Side-chain substitutions in a minibinder against a TIGR02293 family antitoxin

Target, a TIGR02293 family toxin-antitoxin system antitoxin component from Betaproteobacteria: MTVTIQRAKRPSTRKTAAAVVAQAARPAIGRTPRTIGDFVQIYEAGPMERIELIKSGISADGLVDLATSMHTTKDQLFKRLGLPRATVDRKARNKQNLSQEQSERVIGLMKLVGQVKTMVEQSGEPEGFDAAQWVGQWLEQANGALGGIPPAELMDTVQGQEVISGLLAKMQSGAYA

Starting minibinder, 75 residues: DPKKNAINFLYILFKMNFKERLKKMKGYSEEEKLKEMKKLEESFIKIAKEQGYSEEDIKEYAEKLKKYQEKKIKQ

Predicted complex (target, then binder):
Amino acid sequence: MTVTIQRAKRPSTRKTAAAVVAQAARPAIGRTPRTIGDFVQIYEAGPMERIELIKSGISADGLVDLATSMHTTKDQLFKRLGLPRATVDRKARNKQNLSQEQSERVIGLMKLVGQVKTMVEQSGEPEGFDAAQWVGQWLEQANGALGGIPPAELMDTVQGQEVISGLLAKMQSGAYA
Amino acid sequence: DPKKNAINFLYILFKMNFKERLKKMKGYSEEEKLKEMKKLEESFIKIAKEQGYSEEDIKEYAEKLKKYQEKKIKQ
């Protein structure tokens, strides 16, 4: 990899494992993640890669696809992520990106879907498990581990999203509880 | 099908957990293995109730987990 690559084009590189991984992870820069594979990539990404995506921003029109994949409505998704409806609808019509702060919360949800998909893949997932749909439904169900509130109530802050990610990890490890 | 997704995630996680438990159970007596299998089944039921799954689904999937464990112990 050569240091001369990083500027206008990141084309020719001396190959190192880090440079190759960074190059493979970057083709989505400026493109809104939309597929389950994209969400797994977000979950598996290093922090710098996620920062780049957050700074690039999520296209507001990608939220409709995400809501569809999760079997929820865009209005419910906006509510749970704390996204102002009028602003997001306008940006979607104009093919504009969400703010960095708003994009970070959307990316956090995408990361959560990727986390669930990864957990199931590691177990040798049987055909037919839909991670996006599962997350969409699970977030809205009252949860005894949260004192009876639905996890969705915590999704409008990055800290709340971290709590929910930890809850999923605890469910996986809770087999010894 | 949303119903197929719901509790199936928890079941998948518990199958993975049992595979890890098998490593720790090397050298256990048959009685000790049965106790560990029952502990895992009881933990599955407890967590599934906490997550709010129906009694019907919990019963079905707890039985699936029990059978999975029995098969894996024999292998």

The site was mostly helical. On binder helix 1, Phe9 sat among target Val116, Met119, Val120, Phe129, Trp134 and Met171, with Leu13 alongside. Binder helix 2 met the target's Asn143 to Ala145 loop, Trp138 and Gly174. Below, residues numbered above 100 are the target's and the rest are the binder's. All contacts and outcomes came from evaluating the interfaces of computed structures, and none was measured.

1. With L13Q in place, the binder was predicted to underperform the baseline, meaning the best design so far. Leu13 had rested against target Met119, Met171 and Gln172. Gln13 met Tyr176 instead, and the binder shifted, losing hydrogen bonds to Trp134 and Gly144. A polar amide probably suited the two methionines poorly. The starting design stayed.

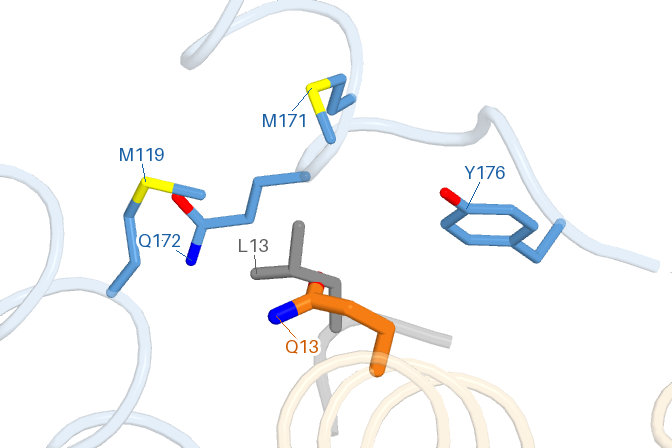
L13Q near target Met119, Met171, Gln172 and Tyr176, with the old side chain gray, the new one orange and target residues blue. Dashes in these pictures mark polar contacts in a single prediction; the discussion ignores those that don't recur across predictions.

2. The modelled interaction between the target and the F9M+E50T variant suffered badly. No reliable bound arrangement emerged, and the pair was dropped. Flexible methionine may have filled the hydrophobic patch less well than the Phe9 ring, but Glu50, which had lain against target Gly144 and Ala145, changed too.

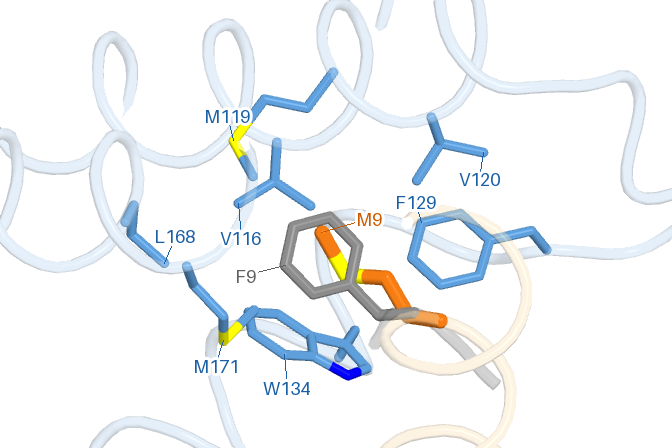
F9M among target Val116, Met119, Val120, Phe129, Trp134 and Met171.

3. Were R21K+S43K made, recognition of the target was expected to deteriorate. Lys21 kept little of Arg21's contact with target Tyr176. On helix 2, Lys43 hydrogen-bonded to the backbone of Ala177, whereas the shorter serine had bonded to that of Gly174. Either change could have been responsible, and neither was kept.

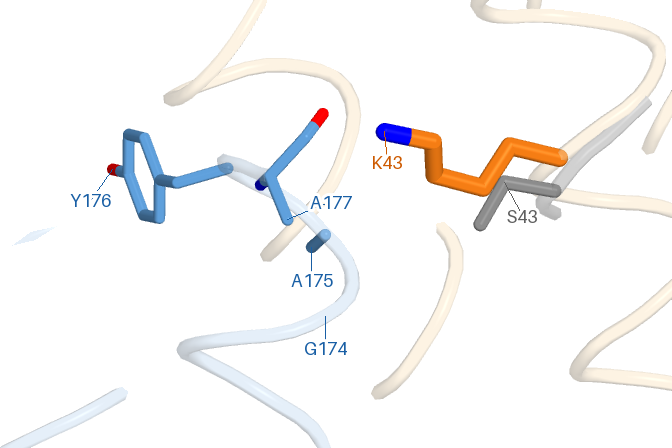
S43K beside target Gly174, Ala175, Tyr176 and Ala177.

4. With F9E+E50Y, the binder fell far below the baseline in the prediction and could not be placed with confidence. Burying a carboxylate among the nonpolar neighbours of Phe9 would be costly, although the tyrosine at position 50 may also have contributed.

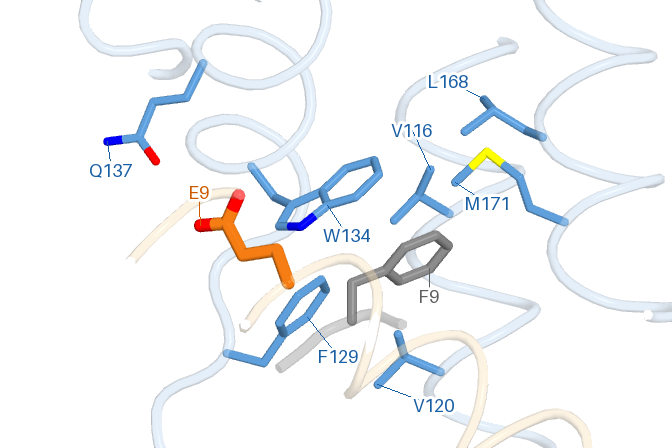
F9E with target Val116, Val120, Phe129, Trp134 and Met171.

5. For S43F+E50W, the computed interaction suffered heavily, leaving no trustworthy complex to inspect. Both original helix 2 residues had lain close to target backbone, Ser43 at Gly174 and Glu50 at Gly144. Large rings may not have fitted there, and phenylalanine had no hydroxyl to replace serine's.

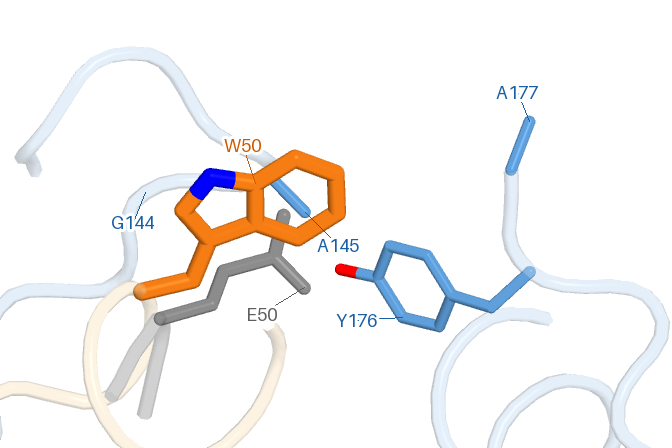
E50W with target Gly144, Ala145, Tyr176 and Ala177.

6. Given P2V+E50K, recognition was predicted to deteriorate. Val2, at the start of helix 1, leaned on target Gln137, which proline had only grazed. Lys50 preserved both the backbone hydrogen bond to Gly144 and the packing against that loop. These contacts did not explain the decline.

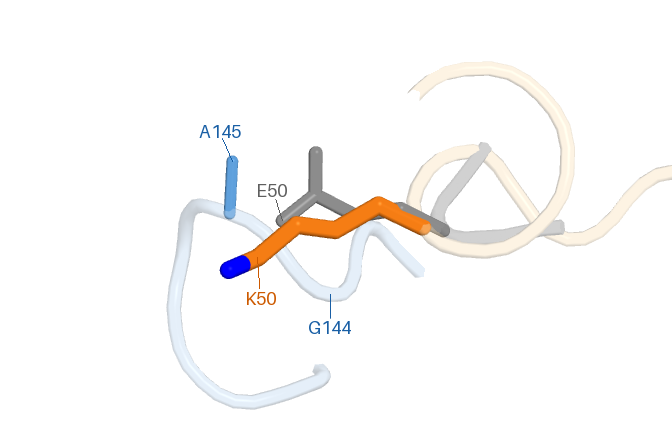
E50K next to target Gly144 and Ala145.

7. With L13D+E50M in place, the binder was predicted to trail the baseline by a wide margin. Its position on the target became uncertain. A charge facing target Met119 and Met171 was a plausible cause, in line with round 1, but its effect could not be separated from that of Met50.

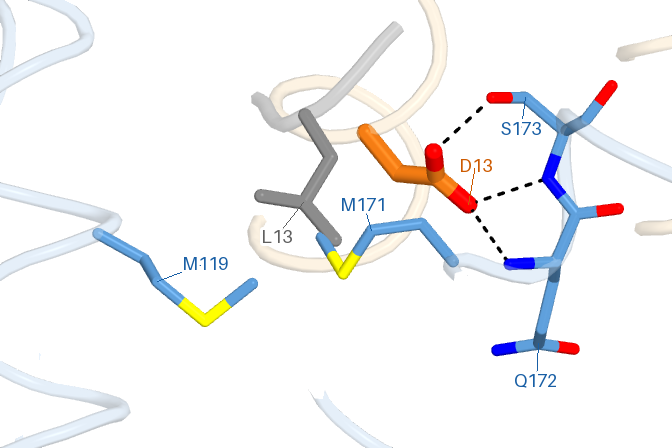
L13D near target Met119, Met171, Gln172 and Ser173.

8. The modelled interaction with the R21K+Q51N variant suffered. Asn51 on helix 2 retained glutamine's hydrogen bonds to target Trp138 and Asn143 and its contact with Met171. Lys21, however, left Tyr176, while Ile12 lost Val120 and Met16 lost Gln122. R21K had now featured in two setbacks, though never alone. The starting design was still the baseline.

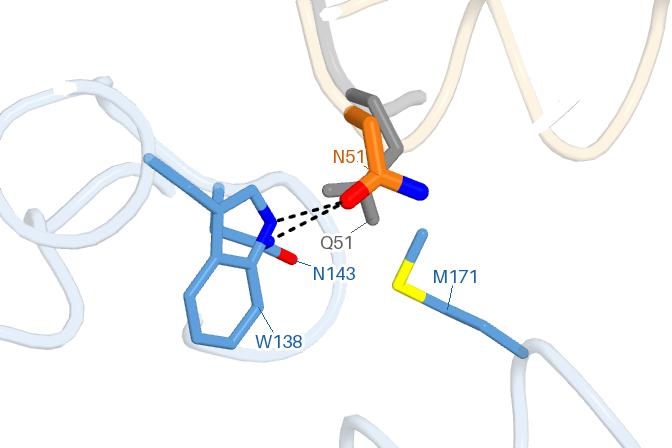
Q51N with target Trp138, Asn143 and Met171.

9. Once N17G was made, predicted recognition improved. Asn17 on helix 1 had pressed against target Ala175, which glycine only brushed. Elsewhere, Arg21 gained a hydrogen bond to the Ala177 backbone and Asn5 gained one to Gln137, although Ala6 lost its bond to Trp134 and some packing by Ile12 and Glu50 disappeared. Glycine usually destabilizes a helix, but removing the side chain may have let the target's C-terminal end settle better. This became the baseline.

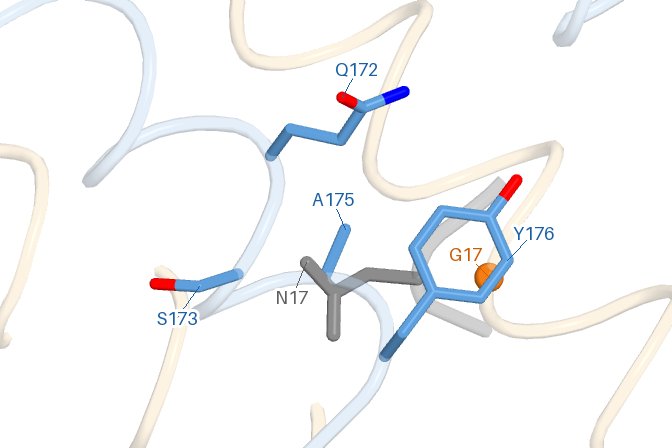
N17G beside target Gln172, Ser173, Ala175 and Tyr176.

10. Carrying N5F+L13I, the binder was predicted to roughly match the baseline. Phe5 packed against target Trp134 and Gln137, where Asn5 had made hydrogen bonds. Ile13 held only Met119 of leucine's partners, and Ile47 picked up Lys170. Gains and losses may have cancelled, and the pair was not adopted.

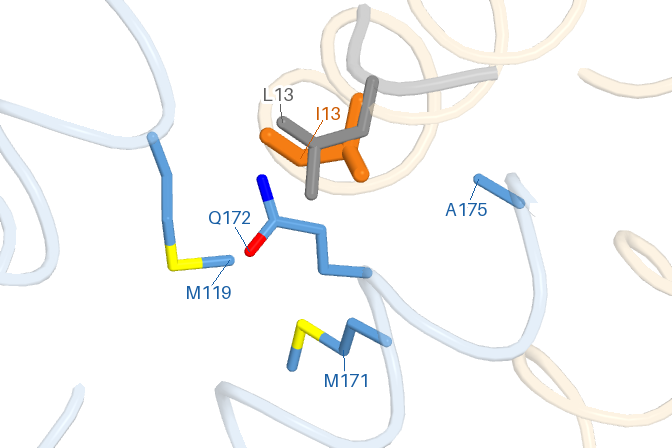
L13I with target Met119, Met171, Gln172 and Ala175.

11. For L13I alone, the computed interaction was essentially unaffected. Isoleucine kept target Met119 and Gln172 while giving up Met171. Set beside the glutamine result, this suggested that hydrophobic character mattered more here than exact shape. Leu13 stayed.

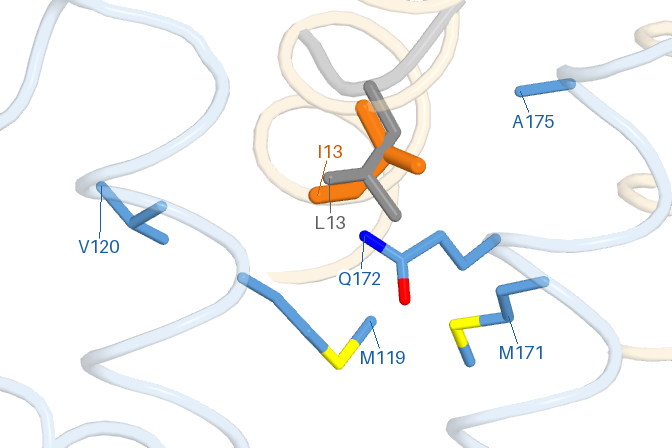
L13I among target Met119, Val120, Met171, Gln172 and Ala175.

12. Were F9I+L10F made, recognition was expected to deteriorate sharply, and no dependable binding geometry was found. The pair shrank the side chain in the hydrophobic patch while enlarging its neighbour, Leu10, which had touched target Met171. Lost packing, crowding or both could have been at work.

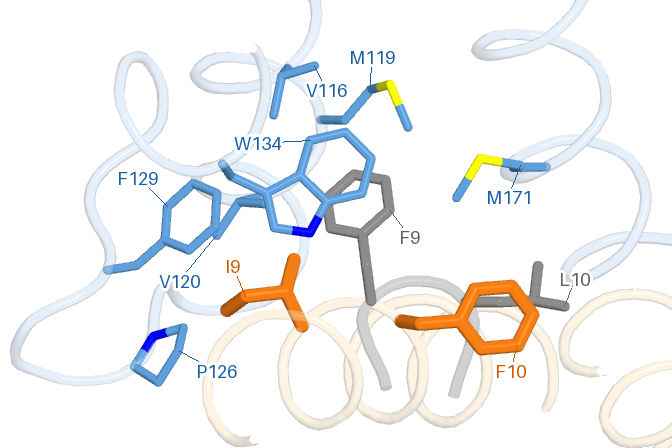
F9I+L10F with target Val116, Met119, Val120, Phe129, Trp134 and Met171.

13. With A6L+E20Q in place, the binder was predicted to outbind the baseline. Ala6 had hardly reached the target, whereas Leu6 lay against Trp134, Gln137, Trp138 and Gln141 and made a backbone hydrogen bond to Trp134. The Pro2 backbone also bonded to Gln137. Further along helix 1, Gln20 rested on Tyr176 as glutamate had. Covering the tryptophans with a larger nonpolar group looked the likelier explanation, though neither substitution was tested alone. Both were carried forward.

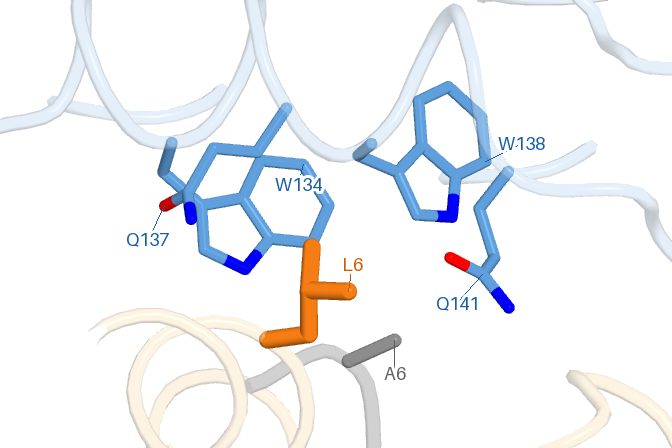
A6L beside target Trp134, Gln137, Trp138 and Gln141.

14. The modelled interaction with the F9I+G52L variant was about unchanged. Ile9 kept target Val120, Phe129 and Trp134 but lost Val116, Met119 and Met171. Leu52, in a binder loop, added packing against Ala142, Asn143 and Gly144, where glycine had made no lasting contact. Ile12 gained Ser123 and Pro126, while the Lys15 salt bridge to Glu125 and the Leu6 hydrogen bond to Trp134 disappeared. The contrast with round 12 might have reflected support from Leu6 or Leu52, or the absence of Phe10. The baseline stood.

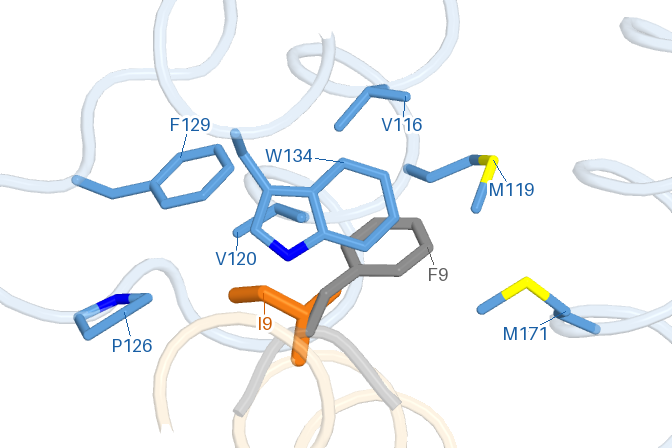
F9I among target Val116, Met119, Val120, Pro126, Phe129, Trp134 and Met171.

15. After K3G+M16D, predicted recognition improved. Lys3 had only skimmed target Gln137, and Gly3 had no consistent partner. Asp16 on helix 1 gave up methionine's contact with Gln122, stayed against Ser123 and Tyr176, and added a hydrogen bond to Tyr176. Asn5 gained a bond to Gln133, while Leu13 lost Met171. A short hydrogen-bond acceptor plausibly suited this polar edge of the site, though the gain belonged to the pair. Both entered the baseline.

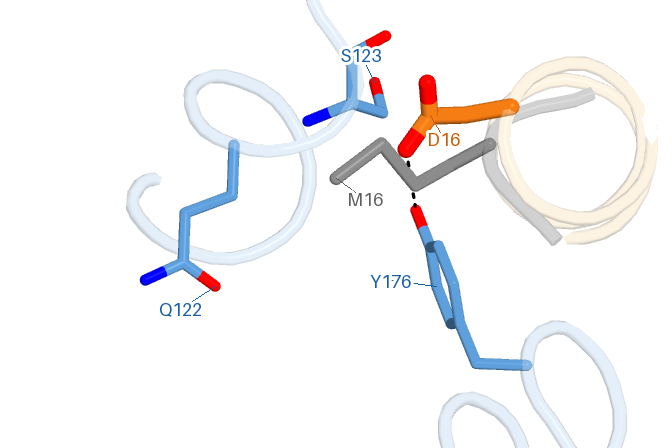
M16D near target Gln122, Ser123 and Tyr176.

16. With P2N, the binder was predicted to be about level with the baseline. Asn2 kept the backbone hydrogen bond to target Gln137 and added packing there, but Asn5 lost its bond to Gln133. This looked like an even trade, and Pro2 remained.

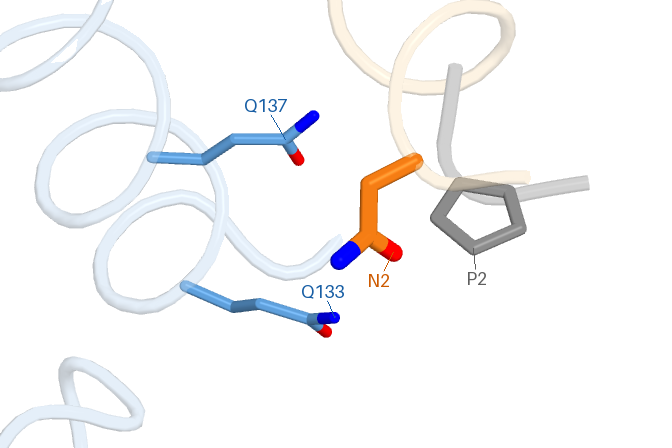
P2N beside target Gln133 and Gln137.

The best design overall came from round 15 and carried K3G+A6L+M16D+N17G+E20Q. It was predicted to bind far better than the start, with a confidently modelled interface.

Final sequence: DPGKNLINFLYILFKDGFKQRLKKMKGYSEEEKLKEMKKLEESFIKIAKEQGYSEEDIKEYAEKLKKYQEKKIKQ

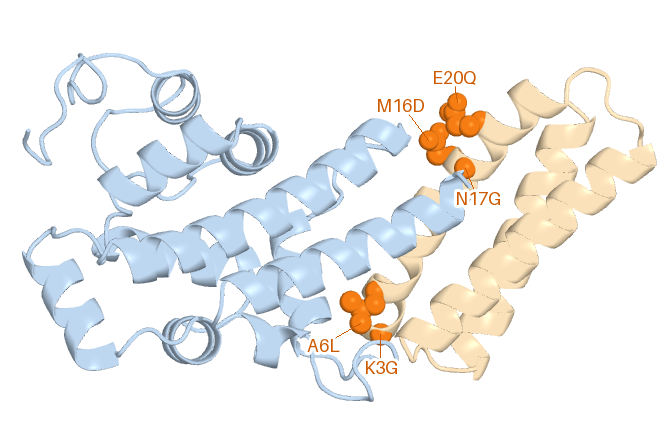
The whole final complex, with the target pale blue, the binder pale orange and side chains that differ from the start as orange spheres.

For this target, the predictions favored a hydrophobic face on binder helix 1: Leu6 against target Trp134 and Trp138, Phe9 in the patch around Val120 and Phe129, Leu10 on Met171, and leucine or isoleucine at position 13 against Met119. Phenylalanine was the safest choice at position 9, with isoleucine tolerated in only one combination. Near the target's C-terminus, they favored glycine at position 17, in a design where Asp16 bonded to Tyr176 and Arg21 to the Ala177 backbone. Helix 2 did best with its original polar contacts: Ser43 to Gly174, Glu50 to the Gly144 loop through its backbone, and Gln51 to Trp138 and Asn143. Positions 2 and 5 allowed some variation.

The predictions disfavored a polar residue at position 13. On evidence from paired substitutions only, they also argued against a charge at position 9, bulky residues at 10 or 43, shortening Arg21 or Gln51, and replacing Glu50.